Client: A lone arginine stands among the acidic loop residues of this site on the minor capsid protein from the Terrabacteria group. The target sequence is: MMPIPRRLLRQACTVRVPRDSFYRGEYEEPVTIGRVCYEPASSIGGTANSGGSPHQEQNPVRGTLFIDPRASEGAFEVPAGSLVKVDGMETEAVVRECAAIMCGGRVHHWEVVLK

My starting antibody Fv is: VH: QVQLVQSGAEVKKPGASVKVSCKASGYTFTKSDIHWVRQAPGQGLEWMGRISLEKGTTKYAPRLQDRVTMTRDTSTSTVYMELSSLRSEDTAVYYCARLSMFRVNYWGQGTTVTVSS VL: DVVMTQSPLSLPVTLGQPASISCKSSQSFPYSEVKFGLNWFQQRPGQSPRRLIYWLSNRDSGVPDRFSGSGSGTDFTLKISRVEAEDVGVYYCMQTFQAPPTFGQGTRLEIK

Modelled complex:
């Protein structure tokens, strides 16, 4: 699997991770992850272009944030429920999930689904 | 450069209260939580609670919540832990700590509190 | 409260040999919760505790790579690949899966 092209890793984001899973509604101080790529959803819901499948019952996806553990500055696996603000967004998005895309037993990159 | 400096050792009688201070120096801790953990002689660690230095909000261990009070003074970057109605079981070393997922953790040097009749 | 049970409670190890410390929780939790809620601390003789591992397997700043953490469900492990003299002390796991946070009872590591 090829590395994410460096020309696509041009954005930054701030992340506020929830303080310990048992203290709801509180967040750590913001941290920055540099050299990331944000791909906005092509339409609200993310599944609207898939032919009218029942998957539209889920919360709409705003887009996917790509983080490369080797190229992105300050990279880490972002917990679900974290708040993310990518350059150019007006409001923080909520992390629905952070998928680790594996290659050779190691994380190749993370795909962070934002809602 | 960053330090958590606690007040000195205390000897108390049962039924009294103790108030331990923890002063942060160096870099600004205004958005951090300070946790309190105690360790009875020869025993393990027990989490007591935490206070947000920024907001002053607290969470306490349920077993202690009727007797513990945590406060802060943002002008001096100091937090306080007060434990009332002391018992011999409260004899311990009391630590303050900055416990953060992404930032360097710091522990105070510990404050010995001895409760004896 | 979630009870964390460590074994062994006393662990004599020959210098240069591996060591393994077990920690078991009284309740099972999904991996997504244990991944972000299990920590390991070291307390050297006469010192304050320090964090070694956060988020199940992440080493804290300045922690040698001979320390590693792993686990899932109820079973968690701290491994030291090659024990050094400076590793003497008591090791604690701590859970933050469910309030209040709780520590294991500790494992005393000694050089034999």
């Amino acid at each position: 699997m090829m590395p994410i092209p460096r020309r696509l890793l041009r954005q930054a984001c701030t992340v506020r991770v929830p303080r310990d899973s048992f203290y709801r509604g509180e967040y750590e101080e913001p941290v920055t992850i540099g050299r990331v790529c944000y791909e906005p959803a092509s339409s609200i819901g993310g599944t609207a272009n898939s032919g009218g499948s029942p998957h539209q019952e889920q919360n709409p996806v705003r887009g996917t944030l790509f983080i490369d553990p080797r190229a992105s500055e300050g990279a880490f696996e972002v917990p679900a429920g974290s708040l993310v603000k990518v350059d150019g967004m007006e409001t923080e998005a909520v992390v629905r999930e952070c998928a680790a895309i594996m290659c050779g037993g190691r994380v190749h990159h993370w795909e962070v689904v934002l809602k | 450069q960053v330090q958590l400096v606690q007040s000195g050792a205390e000897v108390k009688k049962p039924g009294a209260s103790v108030k331990v201070s923890c002063k942060a120096s160096g870099y600004t801790f205004t958005k951090s939580d300070i946790h309190w953990v105690r360790q009875a002689p020869g025993q393990g660690l027990e989490w007591m609670g935490r206070i947000s230095l920024e907001k002053g909000t607290t969470k306490y261990a349920p077993r202690l919540q009727d007797r513990v009070t945590m406060t802060r003074d943002t002008s001096t970057s100091t937090v306080y832990m007060e434990l009332s109605s002391l018992r011999s079981e409260d004899t311990a070393v009391y630590y303050c700590a900055r416990l953060s997922m992404f930032r360097v953790n710091y522990w105070g040097q510990g404050t010995t509190v001895t409760v004896s009749s | 409260d979630v009870v964390m049970t460590q074994s062994p409670l006393s662990l004599p190890v020959t210098l240069g040999q591996p060591a393994s410390i077990s920690c078991k929780s009284s309740q099972s939790f999904p991996y997504s919760e244990v991944k972000f809620g299990l920590n390991w601390f070291q307390q050297r003789p006469g010192q304050s505790p320090r964090r070694l591992i956060y988020w199940l397997s992440n080493r804290d700043s300045g922690v040698p790579d001979r320390f590693s953490g792993s686990g899932s469900g109820t079973d968690f492990t701290l491994k030291i690949s090659r024990v050094e003299a400076e590793d003497v002390g008591v090791y604690y796991c701590m859970q933050t899966f469910q309030a209040p946070p709780t520590f294991g009872q500790g494992t005393r590591l000694e050089i034999k």

Consultant: I use HC and LC for its heavy and light chains, numbering each chain sequentially rather than by an antibody scheme. All structures and effects here come from computation, not experiment.

Client: What does the first trial, HC K31->S/R50->K/M101->R, do?

Consultant: It is predicted to be very helpful and becomes the incumbent. In CDR-H3, HC M101 only grazes the target, whereas arginine hydrogen-bonds to the backbone of target P18 and R19 and forms a salt bridge with E28. HC S31 adds a hydrogen bond to target E29. HC K50 trades a salt bridge with target E26 for one with D20 and lies against Y23. Better polar pairing probably helps, though no single mutation can take the credit.

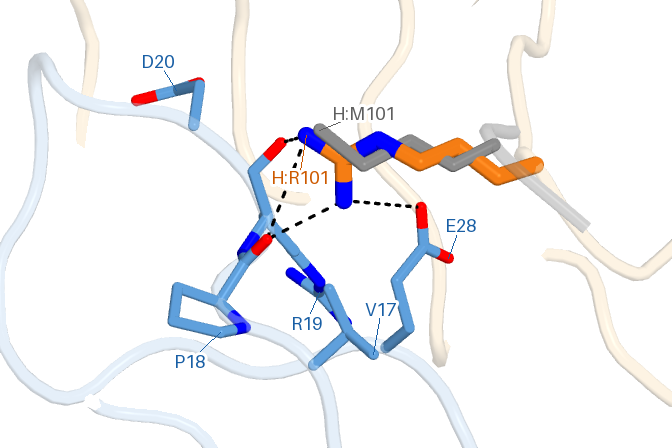
HC M101->R, with the old side chain gray, the new one orange, and target V17, P18, R19, D20 and E28 blue. Only one of the repeated predictions is pictured each time, with dashes for its possible hydrogen bonds; only those that persist from model to model count as bonds in the text.

Client: What about HC S100->A with LC Q98->E?

Consultant: The pair is predicted to be helpful, and both carry forward. HC A100 gives up serine's hydrogen bond to target E28, while LC position 98 in CDR-L3 only brushes target F22 either way. These contacts don't explain the gain.

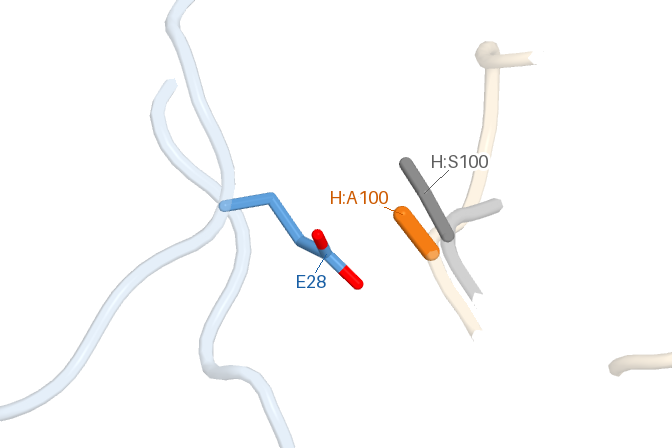
HC S100->A beside target E28.

Client: And HC E54->L with LC F36->L?

Consultant: This trial is predicted to be very harmful. In the incumbent, HC E54 in CDR-H2 forms a salt bridge with target R19, and LC F36 in CDR-L1 rests on target E77 and P79. Leucine offers neither the charge nor the flat ring, but the variant cannot be placed reliably, so that explanation is an inference.

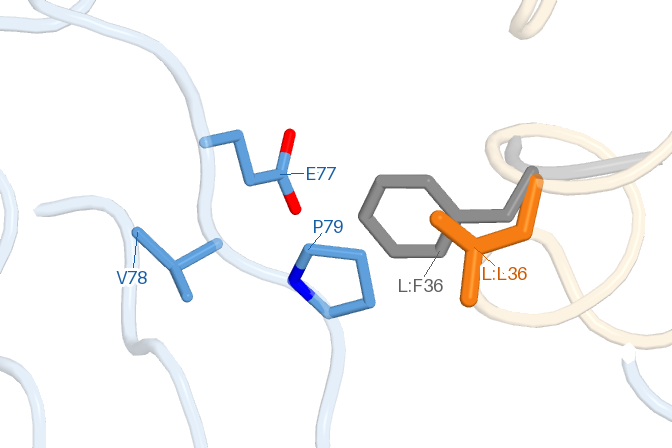
LC F36->L near target E77, V78 and P79, with the variant laid onto the incumbent's pose.

Client: How does LC F36->I/T96->L/E98->W fare?

Consultant: It is predicted to be strongly harmful, with no trustworthy bound arrangement. Besides removing the LC F36 ring, it replaces LC T96, which makes a backbone hydrogen bond with target S21 and touches F22, and puts a bulky tryptophan at the interface's edge. Lost packing or crowding could be responsible.

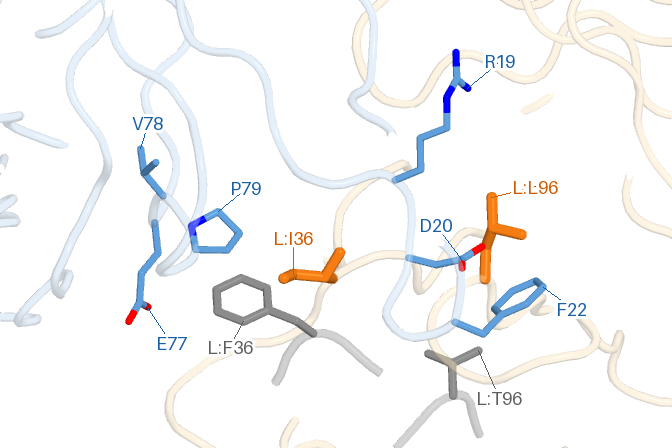
LC F36->I/T96->L with target R19, D20, F22, E77, V78 and P79.

Client: What happens with LC F36->Y/T96->S/E98->Q?

Consultant: Though chemically modest, these mutations are predicted to be very harmful. LC Y36 keeps contact with target P79 and hydrogen-bonds to the E77 backbone, but LC S96 loses threonine's hold on target S21 and F22. LC Q98 stays peripheral. Hydrogen bonds from HC K55, HC R101 and LC Y31 also disappear, suggesting a wider disturbance.

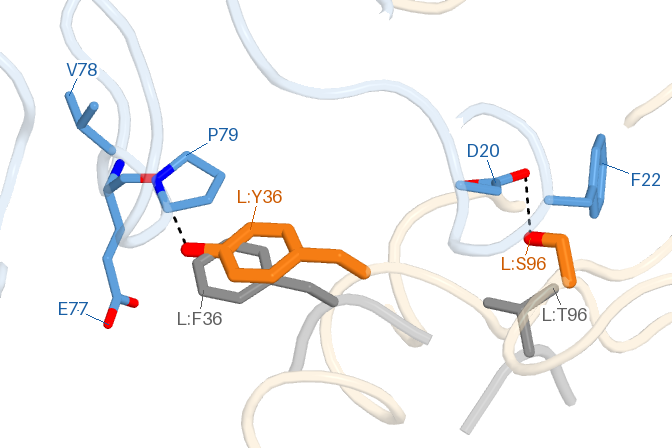
LC F36->Y/T96->S with target D20, F22, E77, V78 and P79.

Client: What of LC Y31->K/P101->S?

Consultant: That pair is predicted to be severely harmful. In the incumbent, LC Y31 lies against target E77 and hydrogen-bonds to it, while LC P101 meets target F22. Lysine might seem suited to glutamate, but losing both rings may spoil the fit. The model leaves the new contacts unresolved.

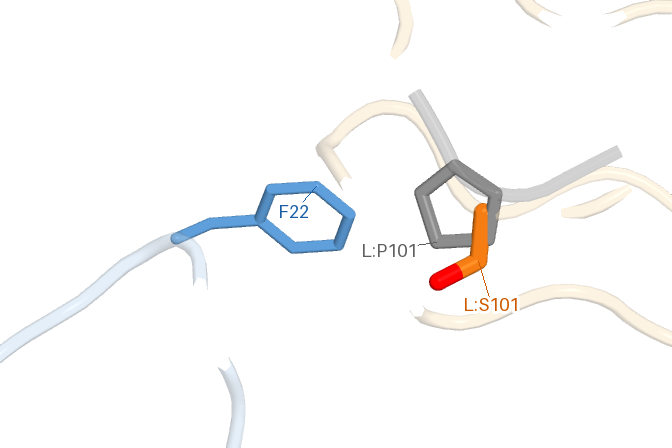
LC P101->S near target F22, with the variant superimposed on the incumbent's pose.

Client: And HC F29->R/K50->Y/S52->D?

Consultant: The combination is predicted to be very harmful and yields no dependable pose. It replaces HC F29, which touches target E29, HC K50, which pairs with target D20, and HC S52, which hydrogen-bonds to target E26. Removing a positive charge and adding a negative one beside D20 and E26 plausibly causes repulsion.

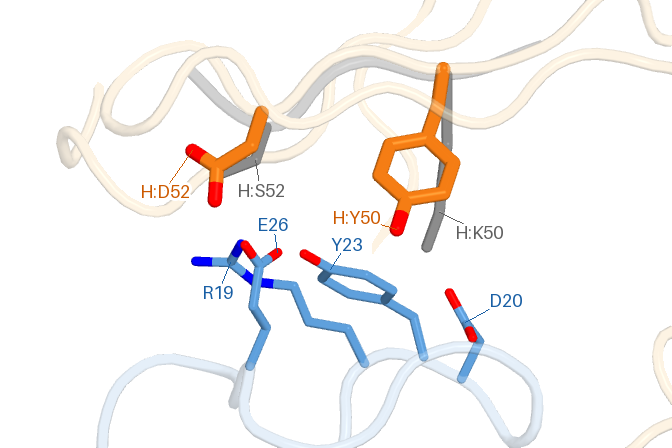
HC K50->Y/S52->D near target R19, D20, Y23 and E26, overlaid on the incumbent's pose.

Client: How about HC D33->K with LC P101->L?

Consultant: This is also predicted to be strongly harmful. HC D33 in CDR-H1 sits near the like charges of target D20 and E26, but forms a salt bridge with R19. Lysine could repel that arginine, and LC L101 could alter the contact with target F22. Without a credible pose, both remain guesses.

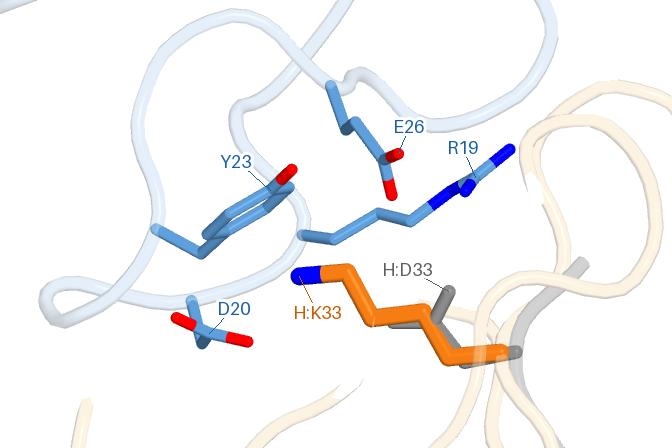
HC D33->K among target R19, D20, Y23 and E26, overlaid on the incumbent's pose.

Client: What comes of HC R101->Y with LC A99->M?

Consultant: They are predicted to be very harmful, so the incumbent stands. Tyrosine abandons arginine's contacts with target P18, R19 and E28 for D20 and F22. LC position 99 shifts from target F22 to Y23, and hydrogen bonds vanish elsewhere. The new contacts apparently cannot replace the old network.

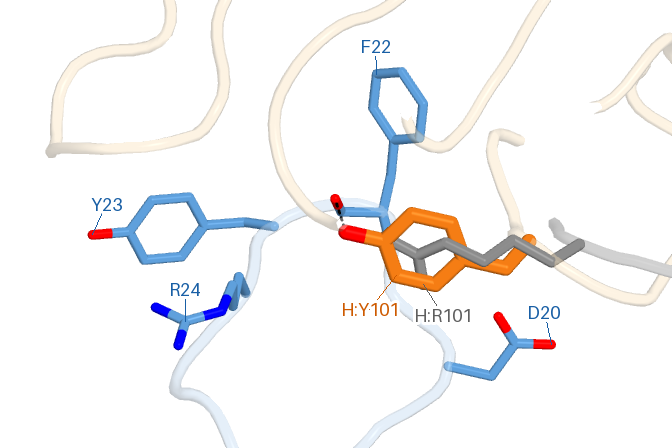
HC R101->Y with target D20, F22, Y23 and R24, with the old binder laid onto the new pose.

Client: And LC E33->K/P101->R?

Consultant: This trial is predicted to be helpful, and both mutations enter the incumbent. LC R101 exchanges proline's contact with target F22 for a salt bridge with D20, and LC A99 now reaches target Y23 too. LC position 33 only skims target S21 before and after. Both mutations add positive charge, which may suit this acidic site.

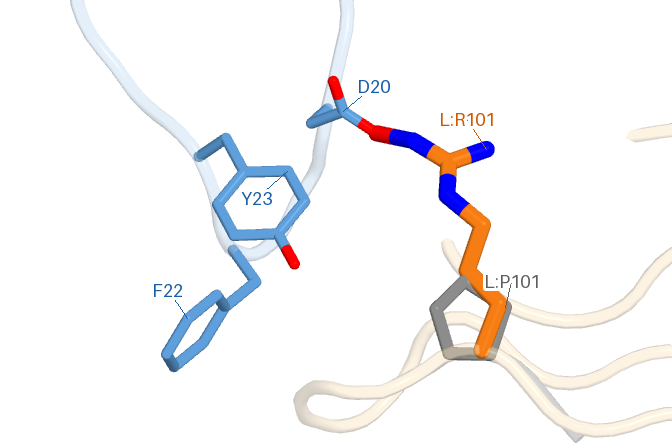
LC P101->R beside target D20, F22 and Y23.

Client: What does HC R103->H with LC A99->G do?

Consultant: It is predicted to be harmful. HC position 103 stays marginal near target E29, while glycine largely loses alanine's contact with target F22 and Y23. The missing methyl group is a plausible cause, despite added packing by HC K50 and K59.

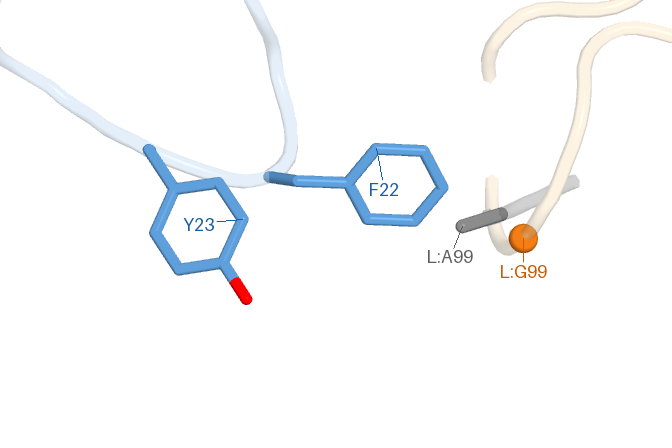
LC A99->G beside target F22 and Y23.

Client: How does HC T57->D with LC N58->K turn out?

Consultant: Together they are predicted to be harmful. In CDR-H2, threonine's hydrogen bond to target E26 gives way to two neighbouring negative charges, which probably repel. LC position 58 has no lasting target contact in either form. HC R101 also loses its salt bridge with target E28, although LC K35 gains one with target E77.

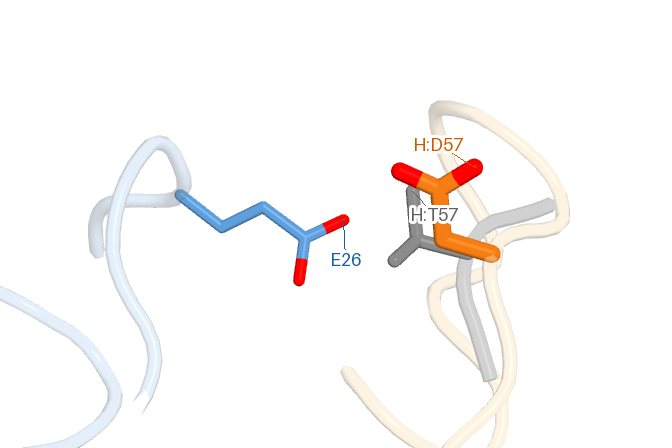
HC T57->D beside target E26.

Client: What about HC D33->E/F102->I/R103->H?

Consultant: The set is predicted to be harmless, about level with the incumbent, which stays. HC E33 still touches target R19 but lacks the salt bridge. HC I102 keeps target F76, loses V17 and V31, and adds a backbone hydrogen bond with E28. HC H103 settles against target E28 and E29, bonding to the latter's backbone. Such gains may offset the losses, which include the salt bridges of HC E54 and R101.

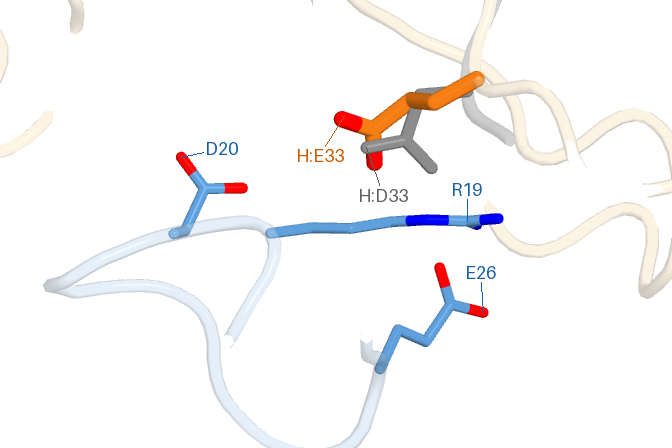
HC D33->E among target R19, D20 and E26.

Client: And HC R103->H with LC N58->K?

Consultant: They are predicted to be harmless, with no real gain, and are not kept. Histidine, like arginine, only grazes target E29, and LC position 58 remains unengaged. This points toward LC A99->G and HC T57->D as the costly mutations in the earlier pairs, though neither appears alone.

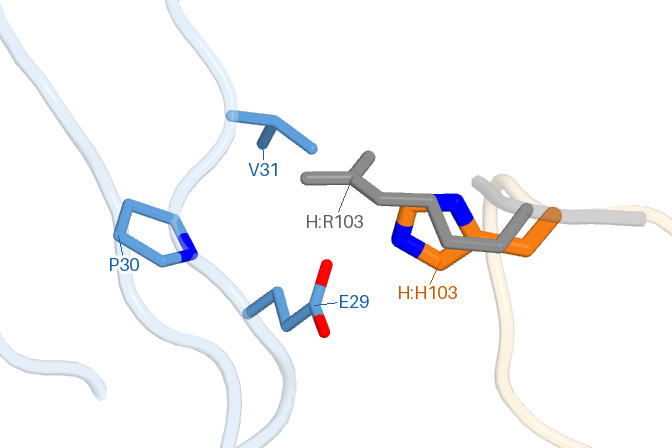
HC R103->H near target E29, P30 and V31.

Client: Which design is best overall?

Consultant: The one carrying HC K31->S/R50->K/S100->A/M101->R and LC E33->K/Q98->E/P101->R is predicted to be far better than the start, with a confidently modelled interface. Its sequence is: VH: QVQLVQSGAEVKKPGASVKVSCKASGYTFTSSDIHWVRQAPGQGLEWMGKISLEKGTTKYAPRLQDRVTMTRDTSTSTVYMELSSLRSEDTAVYYCARLARFRVNYWGQGTTVTVSS VL: DVVMTQSPLSLPVTLGQPASISCKSSQSFPYSKVKFGLNWFQQRPGQSPRRLIYWLSNRDSGVPDRFSGSGSGTDFTLKISRVEAEDVGVYYCMQTFEAPRTFGQGTRLEIK

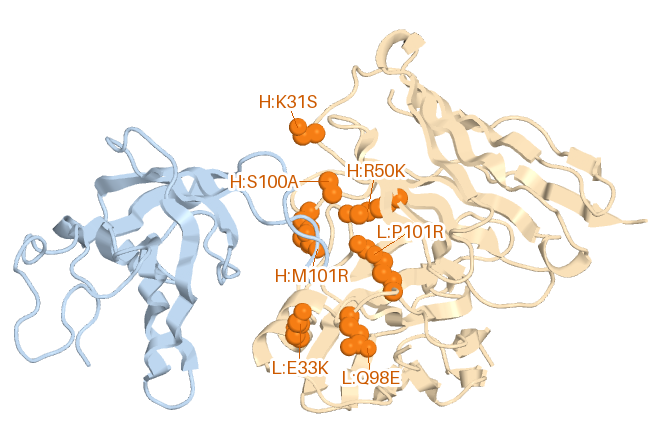
The whole final complex, with the target pale blue, the binder pale orange, and side chains that differ from the start as orange spheres.

Client: So what does this target want from a binder?

Consultant: The predictions favor well-placed positive charges: arginine at HC 101 for target E28 and the P18 and R19 backbone, and HC K50 and LC R101 for target D20. Acidic HC D33 and E54 meet target R19, though their salt bridges appear replaceable. Small hydroxyl side chains suit HC 31 for target E29, and HC 52 and 57 for target E26.

For packing, they favor aromatic LC Y31, F36 and W55 around target F76, E77 and P79, a hydrophobic side chain at HC 102, and LC T96 and A99 along target S21 to Y23. They disfavor acids beside target E26, lysine at HC 33, tyrosine at HC 101, glycine at LC 99 and replacing LC F36. Since the mutations all come in groups, each single-position preference remains an inference.